# Nanobody variants against a DM13 domain-containing protein

The target is a DM13 domain-containing protein from Flavobacteriaceae: MKTTLLTLLFAFSIIQFNAQCSENGTNFGNNTTTASYNITGDVSITLNTNNTVTLNLGSNFSTASGPDVRAYFVNSEGKTNAEIRNSLISNLDNFQFGIINPNGAQTFTTAIPAGKDITKFDTIFFYCLQFNAFWDFGSITPFNSDSCSVLSVEDTFLSKISFYPNPTKDKIHFSNPTSVSAEIRIFTILGKQVFYQSKITEKTIDVSSFNKGIYIIKLDTDGKSKTQKLVIN

The starting nanobody, numbered sequentially along its chain: EVQLVESGGGLVQPGGSLTLSCAASGFSISDKMMAWYRQAPGKKRELVAGILPPGGYWYMDSVKGRFTISRDNAKNSVYLQMNSLRAEDTAVYYCATLYLRSGNARIVWGQGTLVTVSS

Here is the predicted structure of the unmutated complex.
């Protein structure tokens, strides 16, 4: 009984390693002229931790064969279904996954192009590029930081940094054992800067020469800031 | 037999006009995507203009405002009106469609018609 409980706890720890986010494609069937072009089967999209996106087509994926049918991720920008199906791909905010086979399981991974905000991309678009021919599209729930930890990794970076002891007599230690790309400043309560380091390279800061009192620690990285009270006794 | 036959090519001076015709047989064009391509000597074939179901038109940037694609479903034909012709419009022009049979959309090409723009 005790060994079974320890095994189950170990298995739960392994499950927590998955940092990817996935959304199902829905609302396919938007080709009103040629029904055979419409997508059937499972379509999903995964946001990966390495700034890439994966399109998955399930084993039940099916559409009409064509000479140059490609899959794209599109930011609809609030366009109606009629506006999307009547658009050239060149007039949509998009990036391409590649040429698809008309049937069966397929996987496409591509880098998110520089300057594109992946949280705006809500549309999986199939298109025969050689003819500028609409095939079909469906939608996903856009990735967002509340439901997708991948988007929160850089934003939570500062929240995972803590320091101790607080109060302290002579030095503070950072809880993150790895080097972090963050600036650190320490201020008096009157706003005078008494410490600066452009990158946290050591796990310990010596504050033994500071007057006793209340201080503010400020951490900054990539336009994000965290402040916390420090008490030196 | 599914066929496309182009006609109306010829020699024309810069600034002139031509109308290309594409007659389809073996299928109805009424709900098909229809396109004009061209291929200049030593260059790849490029898409010039298209009629997009359910009823849009597309033109490559260099011909927009000068070329007009149209269709006549009663005659089962597609046309390319080419105005303000330039030397760089010299090419063999092809009519094309995606023809769907048993879940397979394949390209059907015409034989082409030559347009030469020269003084």
């Amino acid at each position: 009984m005790k060994t079974t409980l320890l095994t189950l706890l170990f298995a739960f720890s392994i499950i927590q390693f998955n940092a990817q986010c996935s959304e199902n494609g829905t609302n396919f069937g938007n080709n009103t002229t040629t029904a055979s072009y419409n997508i059937t089967g499972d379509v999903s999209i995964t946001l990966n931790t390495n700034n890439t996106v994966t399109l998955n087509l399930g084993s039940n994926f099916s559409t009409a064969s064509g000479p140059d049918v490609r899959a794209y991720f599109v930011n609809s920008e609030g366009k109606t279904n009629a506006e999307i199906r009547n658009s050239l791909i060149s007039n949509l905010d998009n990036f391409q996954f590649g040429i698809i086979n008309p049937n069966g399981a397929q996987t496409f991974t591509t880098a998110i192009p520089a300057g594109k905000d992946i949280t705006k991309f809500d549309t999986i678009f199939f298109y025969c590029l050689q003819f500028n021919a609409f095939w079909d599209f469906g939608s996903i729930t856009p990735f967002n930081s509340d439901s997708c930890s991948v988007l929160s990794v850089e934003d939570t970076f500062l929240s995972k940094i803590s320091f101790y002891p607080n109060p302290t007599k002579d030095k503070i230690h950072f809880s993150n054992p790895t080097s972090v790309s963050a600036e650190i400043r320490i201020f008096t309560i009157l706003g005078k800067q008494v410490f600066y380091q452009s990158k946290i390279t050591e796990k310990t800061i010596d504050v033994s020469s500071f007057n006793k009192g209340i201080y503010i620690i400020k951490l900054d990285t990539d336009g994000k800031s965290k402040t916390q009270k420090l008490v030196i006794n | 037999e599914v066929q496309l036959v182009e006609s109306g090519g010829g020699l024309v001076q810069p600034g002139g006009s031509l109308t290309l015709s594409c007659a389809a047989s073996g299928f109805s064009i009424s709900d098909k995507m229809m396109a004009w391509y061209r291929q200049a000597p030593g260059k790849k074939r490029e898409l010039v203009a298209g009629i997009l179901p359910p009823g849009g038109y597309w033109y490559m940037d260099s011909v927009k405002g000068r070329f007009t694609i149209s269709r006549d479903n009663a005659k089962n034909s597609v046309y390319l009106q080419m105005n303000s012709l330039r030397a760089e419009d010299t090419a063999v022009y092809y009519c094309a469609t995606l023809y769907l049979r048993s879940g397979n959309a394949r390209i059907v090409w015409g034989q082409g018609t030559l347009v030469t723009v020269s003084s």

All structures and binding effects here are computed rather than measured, and may be mistaken.

## 1. P53A and I107M

Problem: The binder's Pro53, in CDR2, touches target Thr33, and its Ile107, in CDR3, touches target Pro67 and Phe131. Do P53A and I107M together leave predicted binding better or worse?

Solution: Far worse, so the starting design remains the parent. No reliable pose emerges, and neither replacement can be blamed separately.

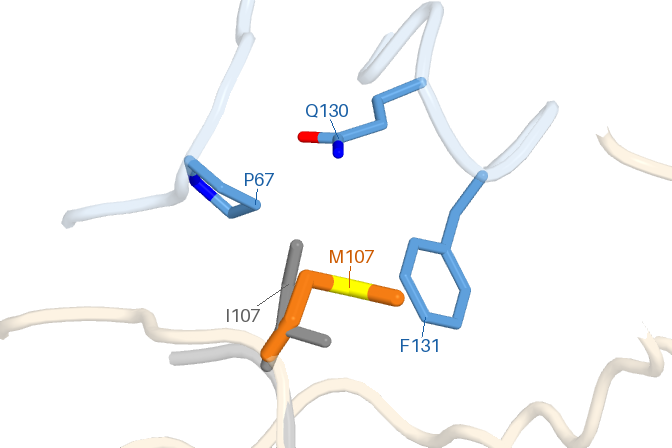
I107M overlaid on the parent's pose near target Pro67 and Phe131, with the old side chain gray, the new one orange and target residues blue. Dashes in these pictures mark polar contacts in a single prediction; the text goes by what most predictions agree on, which may be fewer bonds.

## 2. L98H

Problem: Leu98, in CDR3, rests against target Pro67, Phe131 and Trp135. Is L98H an upgrade or a downgrade?

Solution: A large predicted downgrade. The design has no dependable pose, but polar histidine probably suits this hydrophobic patch poorly.

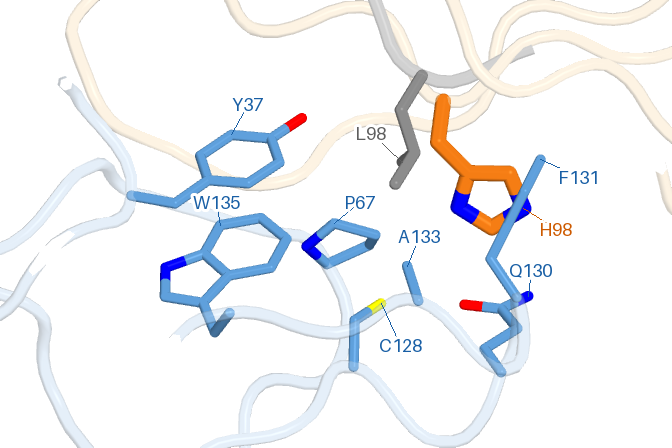
L98H overlaid on the parent's pose, among target Pro67, Phe131 and Trp135.

## 3. L52Q

Problem: Leu52, in CDR2, lies against target Asn132. Does L52Q push the expected affinity up or down?

Solution: Far up, and this design becomes the parent. Gln52 hydrogen-bonds to target Asn86, which may explain the gain in this setting. Binder Leu100 also picks up target Tyr37, while binder Leu47 loses target Phe131.

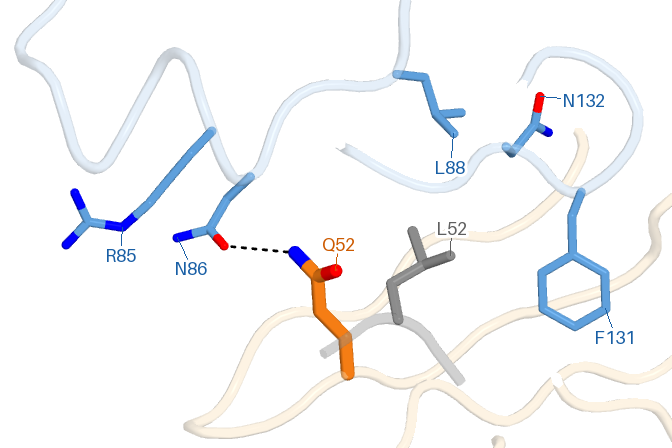
L52Q with target Arg85, Asn86 and Asn132.

## 4. A96W

Problem: Ala96, in CDR3, contacts target Phe131. How would you rate A96W?

Solution: Very harmful, the prediction says. No convincing pose is found, and tryptophan is plausibly too bulky for the space beside Phe131.

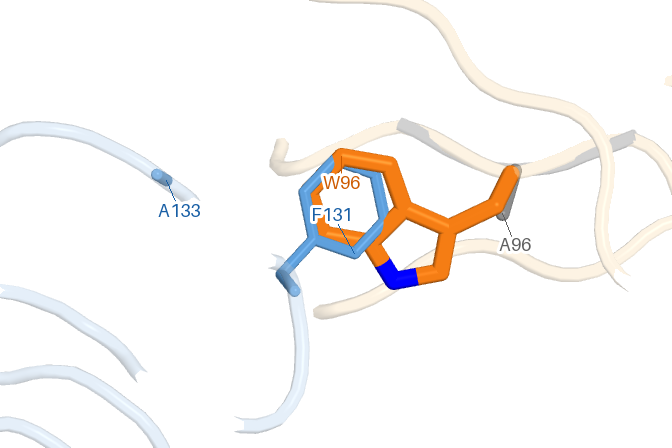
A96W overlaid on the parent's pose, beside target Phe131 and Ala133.

## 5. L98V

Problem: Binder Leu98 meets target Pro67, Phe131 and Trp135. With L98V, should the design bind better or worse than the parent?

Solution: It is predicted to bind far worse, with an uncertain pose. Valine is hydrophobic too, but being shorter and branched nearer the backbone, it may not fill the same space.

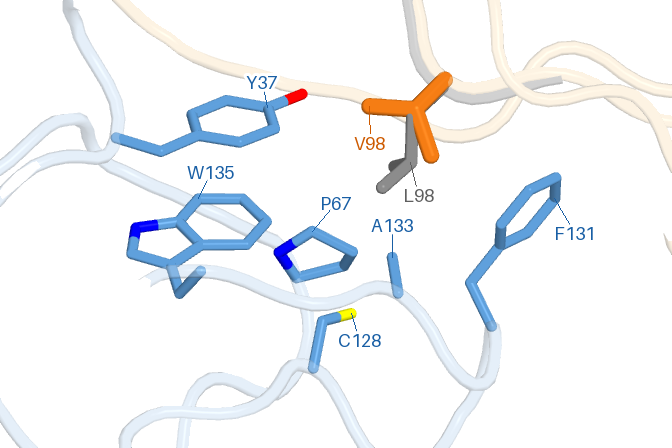
L98V overlaid on the parent's pose, facing target Pro67, Phe131 and Trp135.

## 6. L98K and A105Y

Problem: In CDR3, Leu98 touches target Pro67, Phe131 and Trp135, while Ala105 touches target Tyr37 and Trp135 and shares a backbone hydrogen bond with Ser65. Is L98K with A105Y an upgrade or a downgrade?

Solution: A steep computed downgrade, without a trustworthy pose. A buried charge, a crowded ring or both could be responsible.

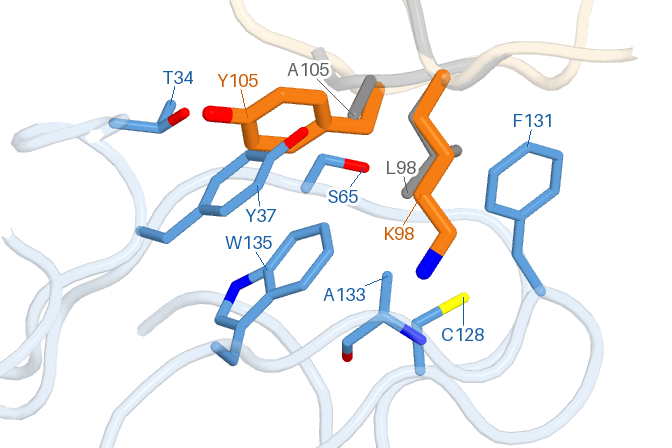
L98K and A105Y overlaid on the parent's pose, near target Tyr37, Phe131 and Trp135.

## 7. A105P

Problem: Binder Ala105 sits against target Tyr37 and Trp135, its backbone paired with that of Ser65. Which way does A105P move the predicted affinity?

Solution: Sharply down. The pose is unresolved, but proline lacks an amide hydrogen and constrains the loop, so it could disrupt that pairing.

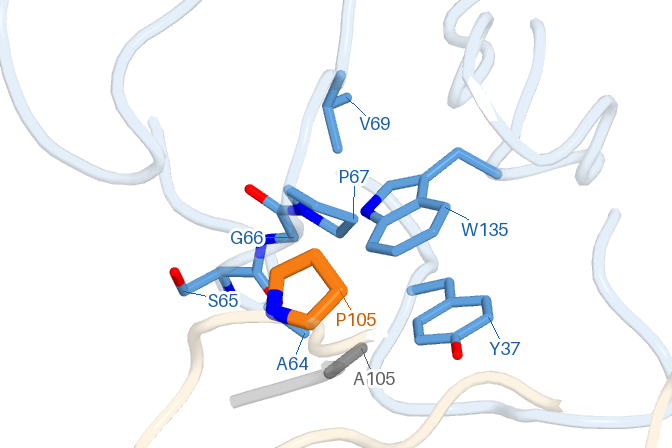
A105P overlaid on the parent's pose, with target Tyr37, Ser65 and Trp135.

## 8. A96L

Problem: The methyl group of binder Ala96 lies by target Phe131. How do you rate A96L?

Solution: Strongly harmful, as modelled. Leu96 still touches Phe131, but binder Gln52 trades its hydrogen bond with target Asn86 for one with the Phe134 backbone, and binder Ile107 loses target Gln130. Like tryptophan, leucine seems to need more room than this site offers.

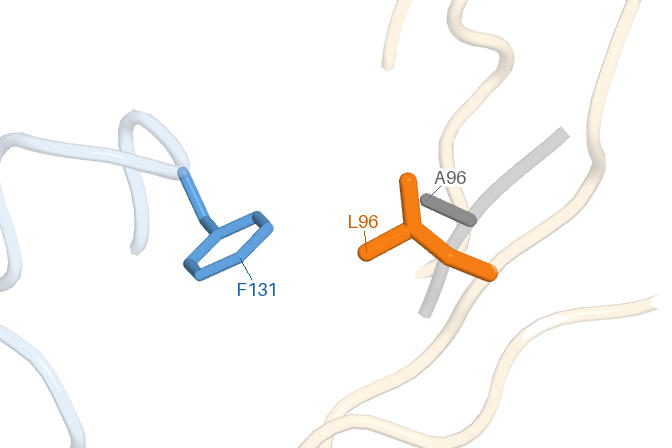
A96L beside target Phe131.

## 9. A105Y

Problem: Binder Ala105 contacts target Tyr37, Ser65 and Trp135. Does A105Y alone make modelled binding better or worse?

Solution: Far worse, with no pose to rely on. Tyrosine does harm even without L98K, probably because its ring cannot fit where alanine does.

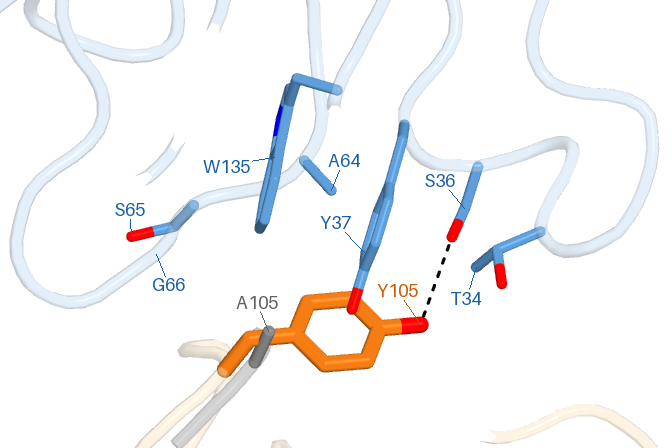
A105Y near target Tyr37, Ser65 and Trp135.

## 10. P54D

Problem: Pro54, in CDR2, only grazes target Thr33. Is P54D an upgrade or a downgrade?

Solution: A predicted upgrade, and the new parent. Asp54 forms a salt bridge with target Arg85, and binder Leu47 gains target Leu88. The charge pair seems to outweigh two lost hydrogen bonds, from binder Tyr37 to the target's Gln130 backbone and from binder Gln52 to target Asn86.

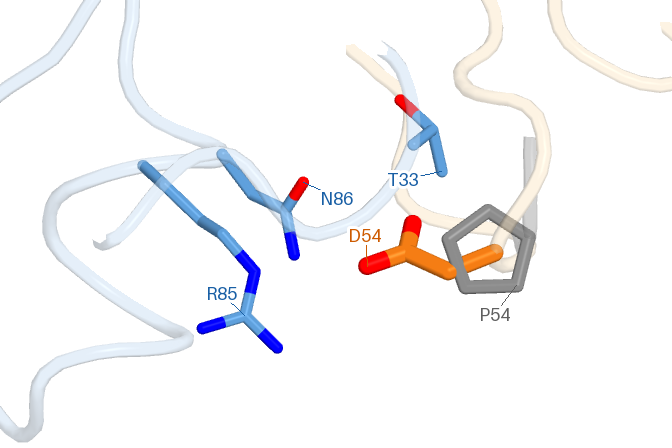
P54D with target Thr33, Arg85 and Asn86.

## 11. Q52L and W58I

Problem: In CDR2, Gln52 now hydrogen-bonds to the backbone of target Arg85, and Trp58 leans on target Asn86 and Leu88. Do Q52L and W58I push the computed affinity up or down?

Solution: Up, and both carry forward. Leu52 touches Asn86, Ile58 keeps Leu88, and binder Met33 gains target Asn132. Neither replacement earns separate credit. Glutamine's earlier advantage may have faded now that positions 54 and 58 differ.

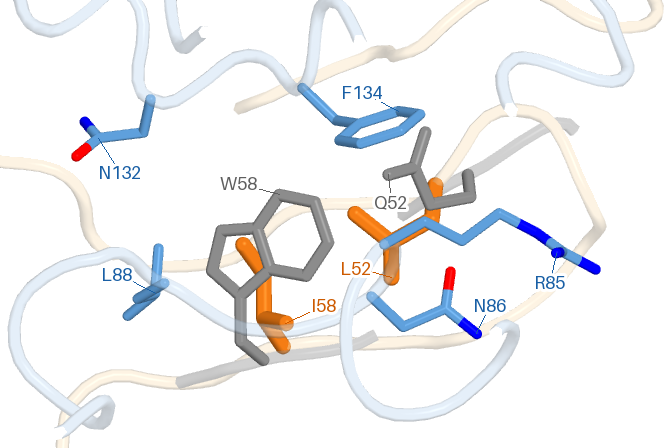
Q52L and W58I near target Arg85, Asn86 and Leu88.

## 12. P53R

Problem: Binder Pro53 rests on target Thr33. What rating would you give P53R?

Solution: Very harmful, by prediction. Arg53 keeps that contact and adds hydrogen bonds to target Thr34 and the Thr33 backbone, while binder Met33 loses target Asn132. These contacts hardly explain the drop; perhaps proline's rigidity shapes CDR2.

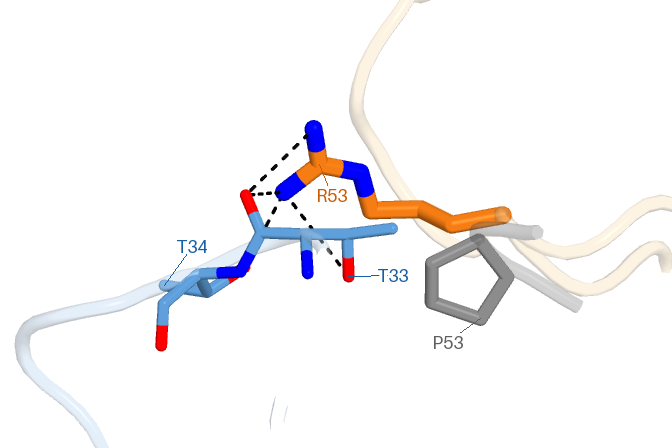
P53R beside target Thr33 and Thr34.

## 13. L98I

Problem: Binder Leu98 nestles among target Pro67, Phe131 and Trp135. Does L98I leave expected binding better or worse?

Solution: Worse. Ile98 keeps all three contacts and adds target Ala133, so lost partners are not the explanation. As with valine, branching near the backbone may fit less comfortably.

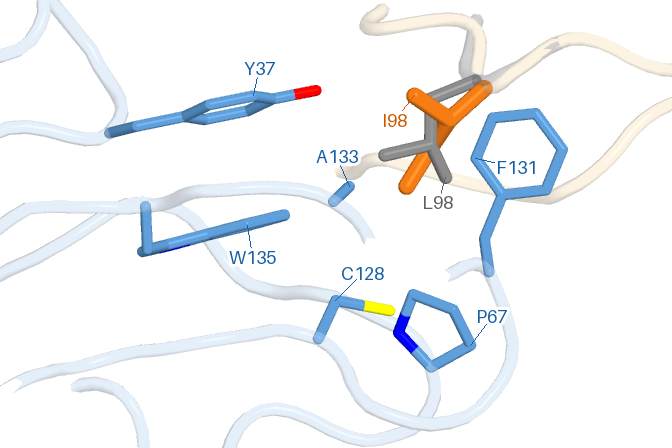
L98I among target Pro67, Phe131, Ala133 and Trp135.

## 14. D31S and A105V

Problem: Asp31, in CDR1, just brushes target Thr33, and binder Ala105 meets target Tyr37, Ser65 and Trp135. Is D31S with A105V an upgrade or a downgrade?

Solution: A large predicted downgrade. Ser31 makes no lasting contact, and Val105 keeps alanine's partners. However, the pose shifts: binder Leu100 leaves target Tyr37, and binder Gly103 loses its backbone hydrogen bond with target Ser65. Valine's bulk is a plausible cause, though D31S may contribute.

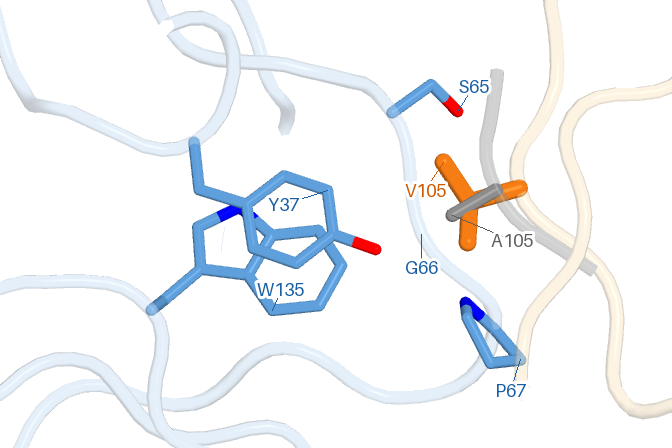
A105V with target Tyr37, Ser65 and Trp135.

## What the target wants from a binder

The best overall is design 11, which differs from the start by P54D and W58I and is predicted to bind far better: EVQLVESGGGLVQPGGSLTLSCAASGFSISDKMMAWYRQAPGKKRELVAGILPDGGYIYMDSVKGRFTISRDNAKNSVYLQMNSLRAEDTAVYYCATLYLRSGNARIVWGQGTLVTVSS

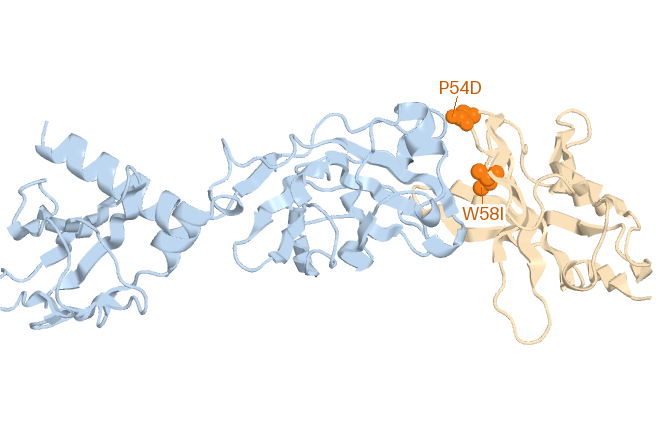
The final complex, target pale blue and binder pale orange, with side chains that differ from the start as orange spheres.

The confidently modelled interface centres on target Phe131, surrounded by binder Met33, Ala35, Tyr37, Ala96, Leu98 and Ile107. The predictions favor small alanine at binder position 96 and leucine at 98, which also reaches target Pro67 and Trp135. They favor alanine at 105 too, against target Tyr37 and Trp135, with the backbones of binder Gly103 and Ala105 bonded to target Ser65.

In CDR2, they favor proline at 53 and a negative charge at 54, facing target Arg85. Alongside that charge, the aliphatic pair Leu52 and Ile58 does well against target Asn86 and Leu88.

They argue against extra bulk at binder positions 96 and 105, proline at 105, arginine at 53, and polar or beta-branched residues at 98. Fit appears to matter more than added contacts.